The site on this CheW-like domain-containing protein poses a mixed chemical problem: aliphatic and aromatic side chains from a helix, strands and loops form a nonpolar surface, with arginine and lysine set among them. A binder has to cover that surface while accommodating the charges. The design examined here is a 93-residue helical minibinder. All structures and effects on binding come from a prediction model, so they are plausible estimates and not measurements.

Target sequence: MMDAEGAHGSFGLNLLLFSVGGVSFGVDAEQVEGTLAWQGDGTDDPAWFHRELGYAGETVAYRAPSVLMIRTGEARGYRVIIDQMEDVAGIAAADVRPFPPLVEPFALRKGMWGIVVKGDRMILLVDFQRLLRERRVVDAHMEVTSNDDI

Starting binder sequence: SELEKFKKKSSNGELKKKAKKLEKKYKDRKLLGEIIKAFSDDSAKNPDEFKKILDVLKGLKVDDEEILDDIFDLIILASKTNPKVVEAFLDLK

Backbone model:
């Protein structure tokens, strides 16, 4: 069943792999316009990955940060700081396991669309373009109401 | 081997800390508290009991976004230290 789908190979994904806080993630390489080493200059107002995902750690230590430039259709792409970037890996689309229906709509709103299990390693799949789309809706609301939380 | 033990111990601490906070937050929801605890290390000792706990989660029809967000945070943390629990969760129908 899954082995038969893996044999045809025509529905593969190329994932740029990285980890943050010891958790493994993957993003479709087609979403990535480019990568840069994080310079630490502080003038770009970067989007830190753990904050963008909203995941539980109060503090996440980045050990080897890199900047991903996400293709958005605008002149300047969305920039996100990730950690411990790896090479691109080919993954069969059939190996992607969706989240259960209980949490799937919520996971999709956070830009998470599945998990690839390889041995004892789990790779959480991120769709930054979806995450950015959801962020833009929130940011537009905050601009209208920017003085409300004082 | 010592490196692996240190790495796993540090990561497991984050998961257990989060689970403990959530157990306290949901102290009045006994079944939800059992599910939260199952994402830590306890479920590896009895996989059949863990599956029964997951079936209870499915039957609860949890639709509160705050609860779902807390469960999702546990899934993210468990993916690095307790992947068998996450795999069982992914099998949930």
């Amino acid at each position: 069943m899954m082995d038969a789908e893996g044999a045809h190979g025509s529905f593969g994904l190329n994932l740029l792999l990285f980890s943050v806080g010891g958790v493994s993630f993957g993003v479709d390489a087609e979403q990535v316009e480019g990568t840069l080493a994080w310079q630490g200059d502080g003038t770009d107002d970067p989007a830190w990955f753990h904050r963008e995902l909203g995941y539980a750690g109060e503090t996440v230590a980045y050990r080897a940060p890199s900047v991903l430039m996400i293709r958005t259709g605008e002149a300047r792409g969305y920039r996100v700081i990730i950690d411990q970037m790896e090479d691109v890996a080919g993954i069969a689309a059939a190996d992607v396991r969706p989240f259960p229906p209980l949490v799937e709509p919520f996971a999709l709103r956070k830009g998470m669309w599945g998990i690839v299990v390889k041995g004892d390693r789990m790779i959480l799949l991120v769709d930054f373009q979806r995450l950015l789309r959801e962020r833009r809706v929130v940011d537009a609301h905050m601009e209208v109401t920017s003085n409300d939380d004082i | 081997s010592e490196l692996e033990k240190f790495k796993k111990k540090s990561s497991n601490g984050e998961l257990k800390k989060k689970a403990k906070k959530l157990e306290k937050k949901y102290k009045d929801r006994k079944l939800l508290g059992e599910i939260i605890k199952a994402f830590s290390d306890d479920s590896a000792k009895n996989p059949d009991e863990f599956k029964k706990i997951l079936d209870v989660l499915k039957g609860l029809k949890v639709d509160d976004e705050e609860i779902l967000d807390d469960i999702f945070d546990l899934i993210i943390l468990a993916s690095k230290t307790n992947p068998k629990v996450v795999e069982a969760f992914l099998d949930l129908k």

In the starting model, binder helix 4 runs from target F106 and K110 toward V23 and Y55, while helix 5 and the tail cover target R97, P100, I115 and M122. Each mutant is built on the working design, the best up to that point, and compared with it.

The first mutant is D42->A/E65->D/L77->K. Binder E65 forms a salt bridge with target R109, whereas D42, in a loop, and L77, in helix 4, have no stable contact with the target. The mutant underperforms in silico by a wide margin and is discarded. The model cannot place it reliably, and the responsible change is not resolved.

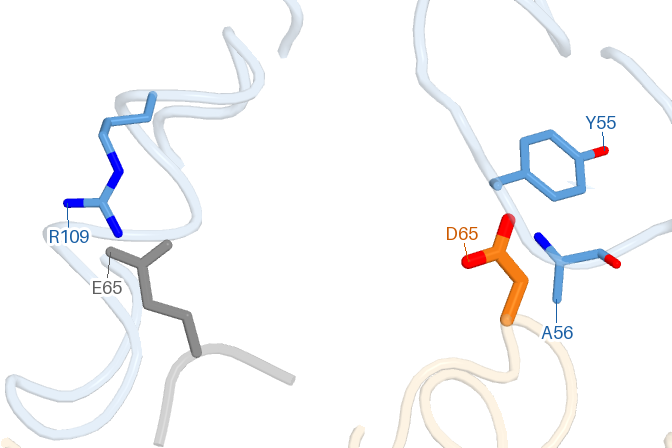
E65->D near target Y55, A56 and R109, with the mutant overlaid on the earlier pose (old side chain gray, new one orange, target residues blue). The close-ups each come from a single predicted structure, whose polar contacts are dashed; the text follows the consensus of the predictions, so the two can differ.

L77->K is then tested alone, putting a charge in place of that noncontacting leucine. It too underperforms severely in silico, again without a dependable pose, and is dropped. This change is therefore enough to account for the preceding result. The contacts offer no explanation, although the leucine may support the binder's fold or lie too near a nonpolar surface to accept a charge.

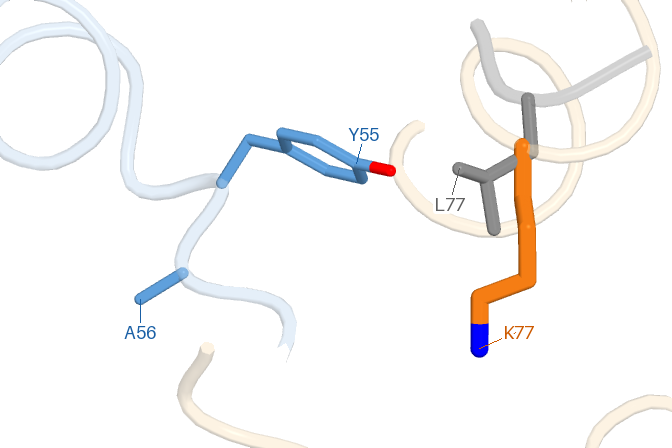
L77->K, shown with target Y55 and A56.

G59->D adds an acid to helix 3, at a glycine that stays clear of the target. In silico the mutant is about level with the working design, which is retained. The aspartate also makes no lasting contact, suggesting a tolerant position outside the interface.

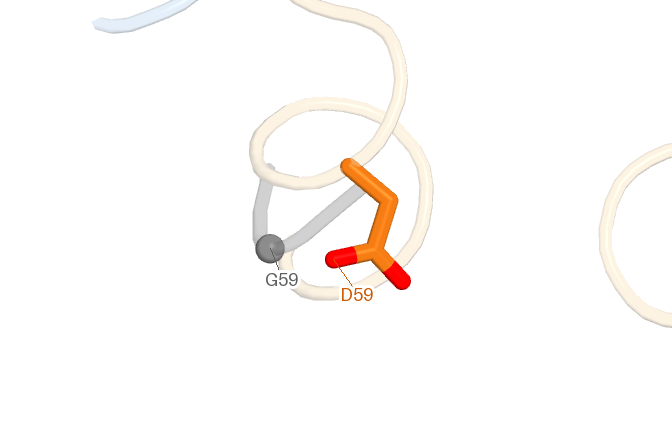
G59->D, with the earlier binder overlaid on the new pose and no target residue close enough to draw.

In L57->N/D69->F/I76->T/L92->R, all the replaced residues are in contact: L57 with target L102, D69 with F106 and K110, I76 with V23, Y55 and L124, and L92 with P100. The combination greatly underperforms in silico and is rejected. The binder shifts as F69 moves against target L53, G54 and Y55. N57 loses its contact, T76 retains only V23, R92 merely grazes the target, and binder F72 leaves target F106 and K110. Lost nonpolar coverage and a displaced helix 4 probably both contribute.

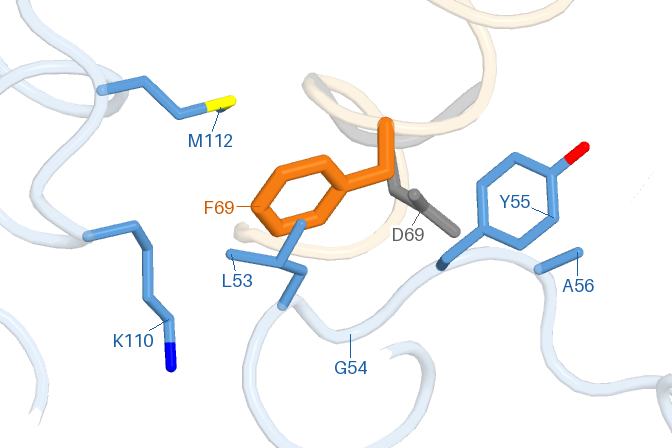
D69->F near target L53, G54, Y55 and K110, with the earlier binder overlaid on the new pose.

E65->S/D69->L/D73->E alters the acidic face of helix 4, where E65 pairs with target R109, D69 pairs with K110 and touches F106, and D73 rests against A56. The result is a large underperformance in silico, so the starting design stays. The pose moves again: S65 hydrogen-bonds to the backbone of target L53, L69 meets L53 and Y55, and E73 makes only glancing contact. Binder F72 loses target F106 and A107. As in the previous mutant, a hydrophobic residue at 69 may draw the binder away from the target helix, though neither mutant isolates it.

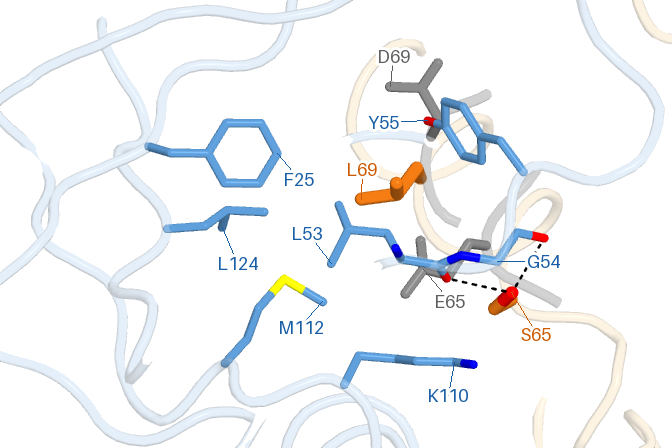
E65->S and D69->L near target L53, Y55 and K110, with the earlier binder overlaid on the new pose.

V62->I/L68->F/F89->Y enlarges a loop valine that brushes target L102, a leucine lying against F106, and a phenylalanine covering P100 and V103. This mutant underperforms heavily in silico and is set aside. No credible pose emerges. Crowding, or a hydroxyl introduced into a nonpolar contact, is a possible cause.

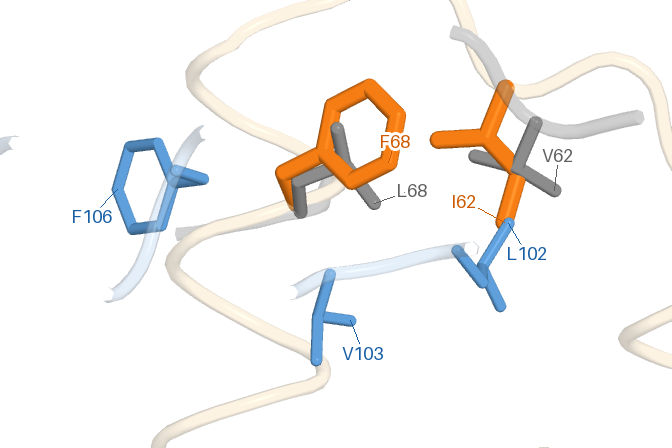
L68->F and V62->I near target L102, V103 and F106, with the mutant overlaid on the earlier pose.

The next mutant is E65->F/K80->P/K93->R. E65 holds the salt bridge to target R109, K80 hydrogen-bonds to the backbone of G21 and touches G22 and V23, and the terminal K93 skims P101. It outperforms the starting design in silico and becomes the working design. F65 lies against target F106, P80 against V23, and R93 remains peripheral. Binder F72 gains target V103 and D73 gains Y55, while the salt bridge from binder E87 to target R97 disappears. Added nonpolar contact may outweigh the lost polar bonds, but no single change can be credited.

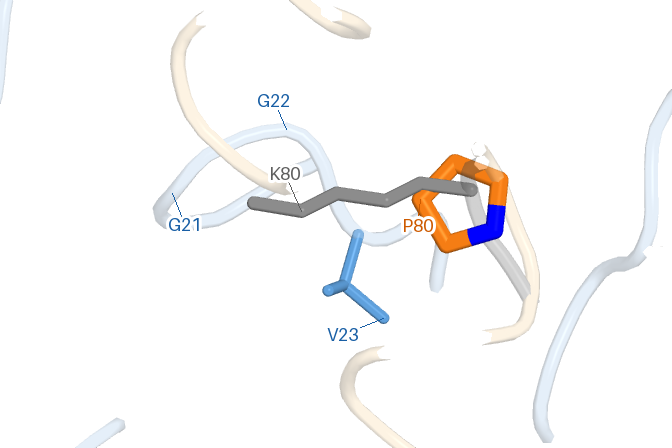
K80->P beside target G21, G22 and V23.

S11->L replaces a helix 1 serine that touches target G22 and shares a backbone-to-backbone hydrogen bond with G21. The mutant underperforms in silico and is not kept. L11 contacts G21, but the hydrogen bond is gone. A small side chain probably lets the two backbones approach more closely.

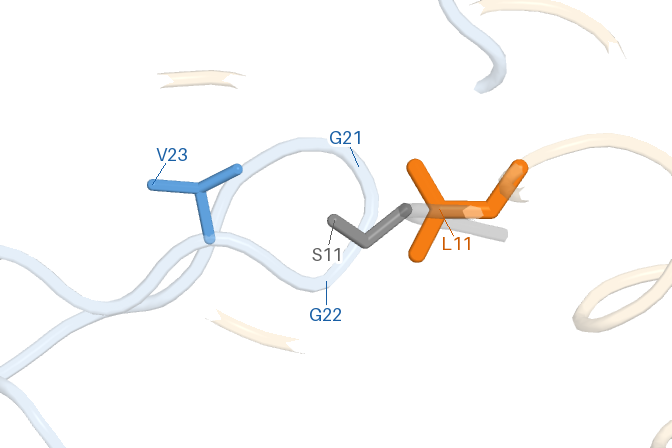
S11->L beside target G21, G22 and V23.

In L60->I/D69->I/L90->Q, the original L60 lightly contacts target L102, D69 touches F106, and L90 lies against R97 and I115. In silico the mutant underperforms drastically, leaving the working design in place. With no trustworthy pose, the cause is uncertain. Glutamine brings a polar amide to the nonpolar target I115, and the β-branched isoleucines may fit their helices poorly.

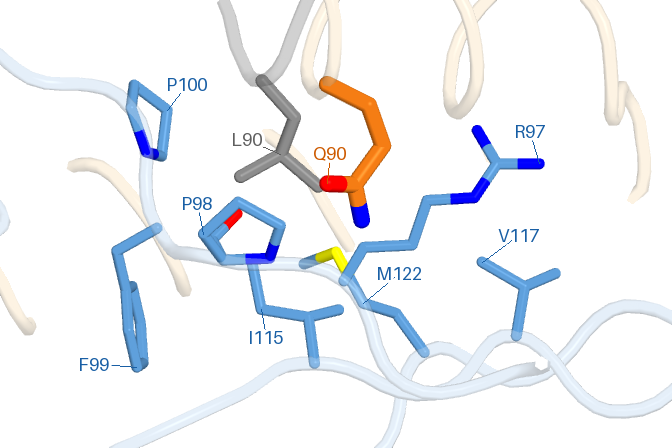
L90->Q, shown with target R97, F99, I115 and neighboring residues.

L92->F changes a tail residue that at this stage only brushes target P100 and L102. This single change outperforms the working design in silico and is carried forward. F92 makes firmer contact with both residues, and binder T81 reaches target D120. The larger, flat ring probably covers this nonpolar loop better than leucine does.

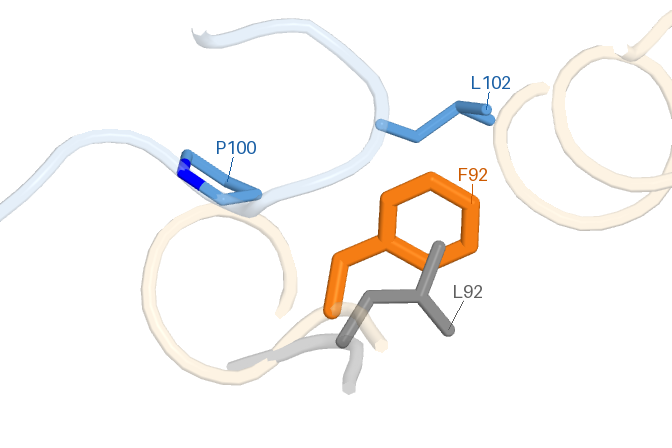
L92->F beside target P100 and L102.

L57->N/F72->Y/V86->Y/L90->F follows. F72 sits among target F99, V103, F106, A107, K110 and M112, and L90 meets R97 and I115, while L57 grazes L102 and V86 grazes V117 and M122. The mutant falls far short, underperforming in silico, and is abandoned. The model finds no convincing placement. Added bulk at 72, 86 and 90 may overfill the interface, and the hydroxyl at 72 would enter largely nonpolar surroundings.

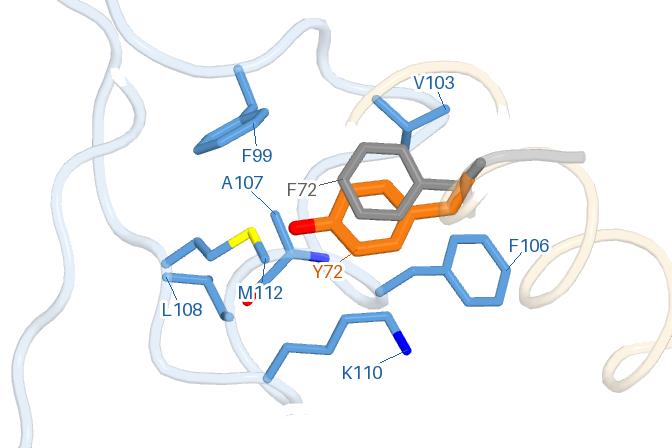
F72->Y among target F99, V103, F106, A107, K110 and M112, with the mutant overlaid on the earlier pose.

D69->S removes a carboxylate that now pairs with both target R109 and K110, from a residue that also touches F106. Performance in silico is essentially unchanged, and the aspartate stays. S69 keeps the F106 contact without the salt bridges. These ion pairs thus appear to add little, perhaps because water competes for them. The poor results with hydrophobic residues at 69 are unlikely to reflect loss of charge alone.

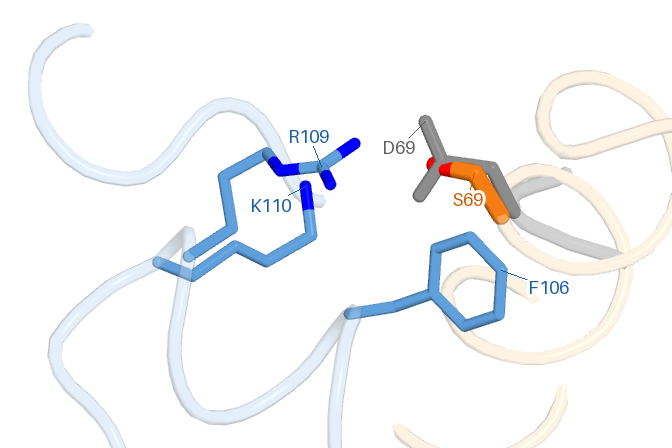
D69->S near target F106, R109 and K110.

R93->L makes the terminal residue, which has only marginal contact with target P101, hydrophobic. The mutant underperforms in silico, so arginine is retained. L93 reaches target P100 and L102, and binder K7 gains contacts, but binder D69 loses its salt bridge to target K110 and S79 its hydrogen bond to G22. The contacts do not clearly explain the result, although the leucine may disturb a patch already served by F92.

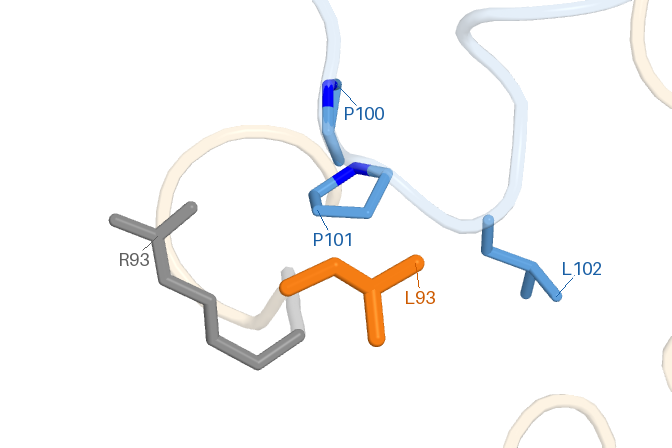
R93->L near target P100, P101 and L102.

F65->D/L68->M/F72->L/L90->V revises the center of the interface. F65 and L68 both rest on target F106, F72 fills the hollow beside it, and L90 contacts R97 and I115. Together the changes outperform the working design in silico, and all are adopted. D65 keeps F106 and forms a salt bridge with R109, while M68 spans L102 and F106. L72 retains V103, F106, A107 and K110 but gives up F99 and M112, and V90 keeps its predecessor's partners. Smaller or more flexible side chains may let the helices seat better, though their individual contributions are unknown. The success of D65 here also supports L77->K as the main liability in the first mutant.

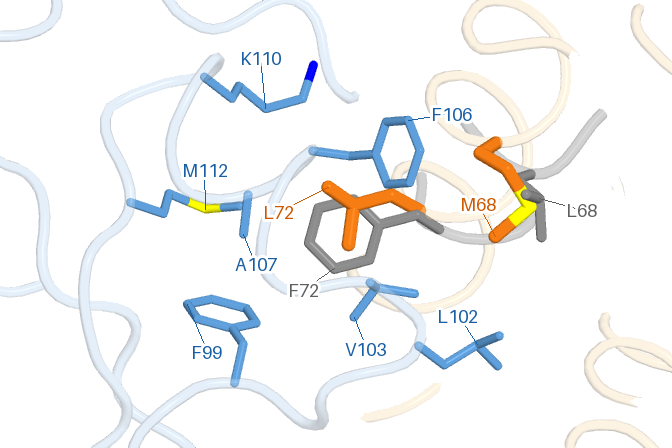
F72->L and L68->M near target L102, V103, F106, A107 and K110.

In L54->V/D65->N/D73->L, L54 is in faint contact with target L102, D65 pairs with R109 and touches F106, and D73 pairs with K110 and touches Y55. A steep underperformance in silico rules the mutant out. V54 loses contact, N65 exchanges its salt bridge for a hydrogen bond, and L73 lies against target Y55 and E58. Binder L72 loses target F106, and L77 loses Y55. Because uncharged F65 was tolerated earlier, neutralizing 65 is unlikely to be the whole cause. Leucine at 73 may pull helix 4 toward the Y55 loop.

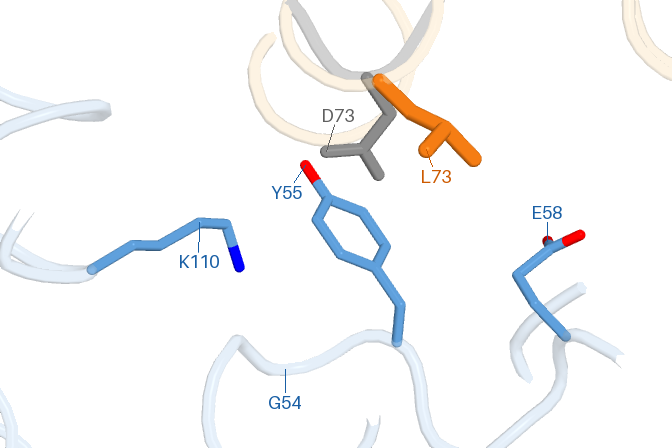
D73->L near target G54, Y55, E58 and K110.

M68->Q puts a polar side chain of similar length in place of the methionine bridging target L102 and F106. It underperforms in silico, and methionine is kept. Q68 still touches F106 but no longer L102, consistent with an amide being a poor match for this nonpolar patch.

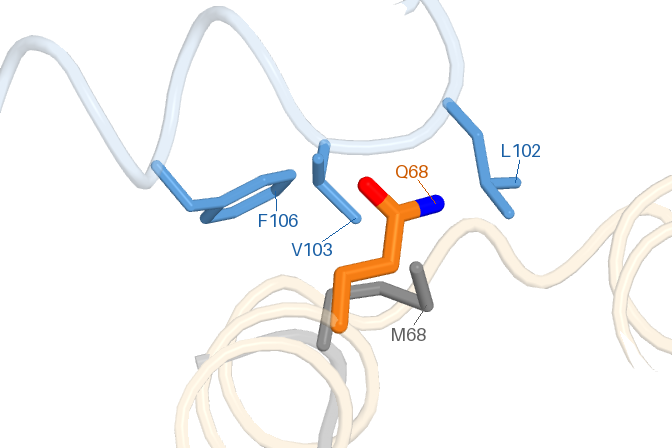
M68->Q near target L102, V103 and F106.

The best design overall carries E65->D/L68->M/F72->L/K80->P/L90->V/L92->F/K93->R relative to the start. It far outperforms the starting design in silico, and its interface is predicted with confidence, although binder K7 lies near the like-charged target R121.

Final binder sequence: SELEKFKKKSSNGELKKKAKKLEKKYKDRKLLGEIIKAFSDDSAKNPDEFKKILDVLKGLKVDDDEIMDDILDLIILASPTNPKVVEAFVDFR

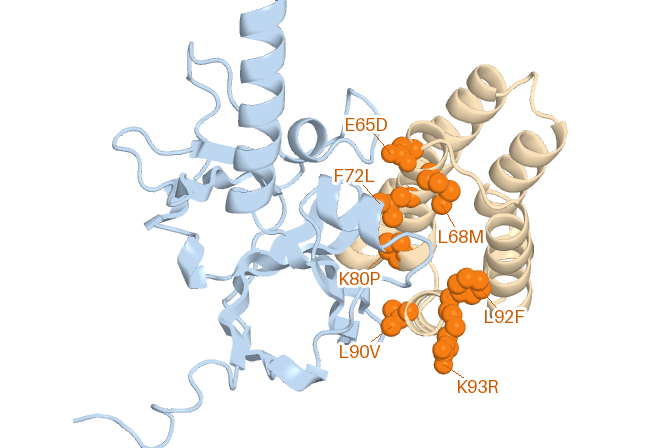
The final complex, with the target in pale blue, the binder in pale orange, and side chains that differ from the start as orange spheres.

For this target, the predictions favor a continuous nonpolar face of moderately sized side chains. On helix 4, binder M68 and L72 cover target L102, V103, F106 and A107, I76 meets V23, Y55, M112 and L124, and L77 lies against Y55. Binder P80, V86, F89 and V90 extend the coverage across target F99, I115, V117 and M122. Single changes support an aromatic ring at binder 92, methionine over glutamine at 68, and a small residue at 11. Acids at binder 65, 69, 73 and 91 complement target R109, K110 and R97, although the charge at 69 is dispensable and 65 also accepts phenylalanine.

The predictions disfavor lysine at binder 77 and leucine at 93. Less certainly, since the evidence comes from combined changes, they disfavor hydrophobic residues at 69 and 73, polar ones at 76 and 90, and added bulk at 68, 72, 86, 89 and 90.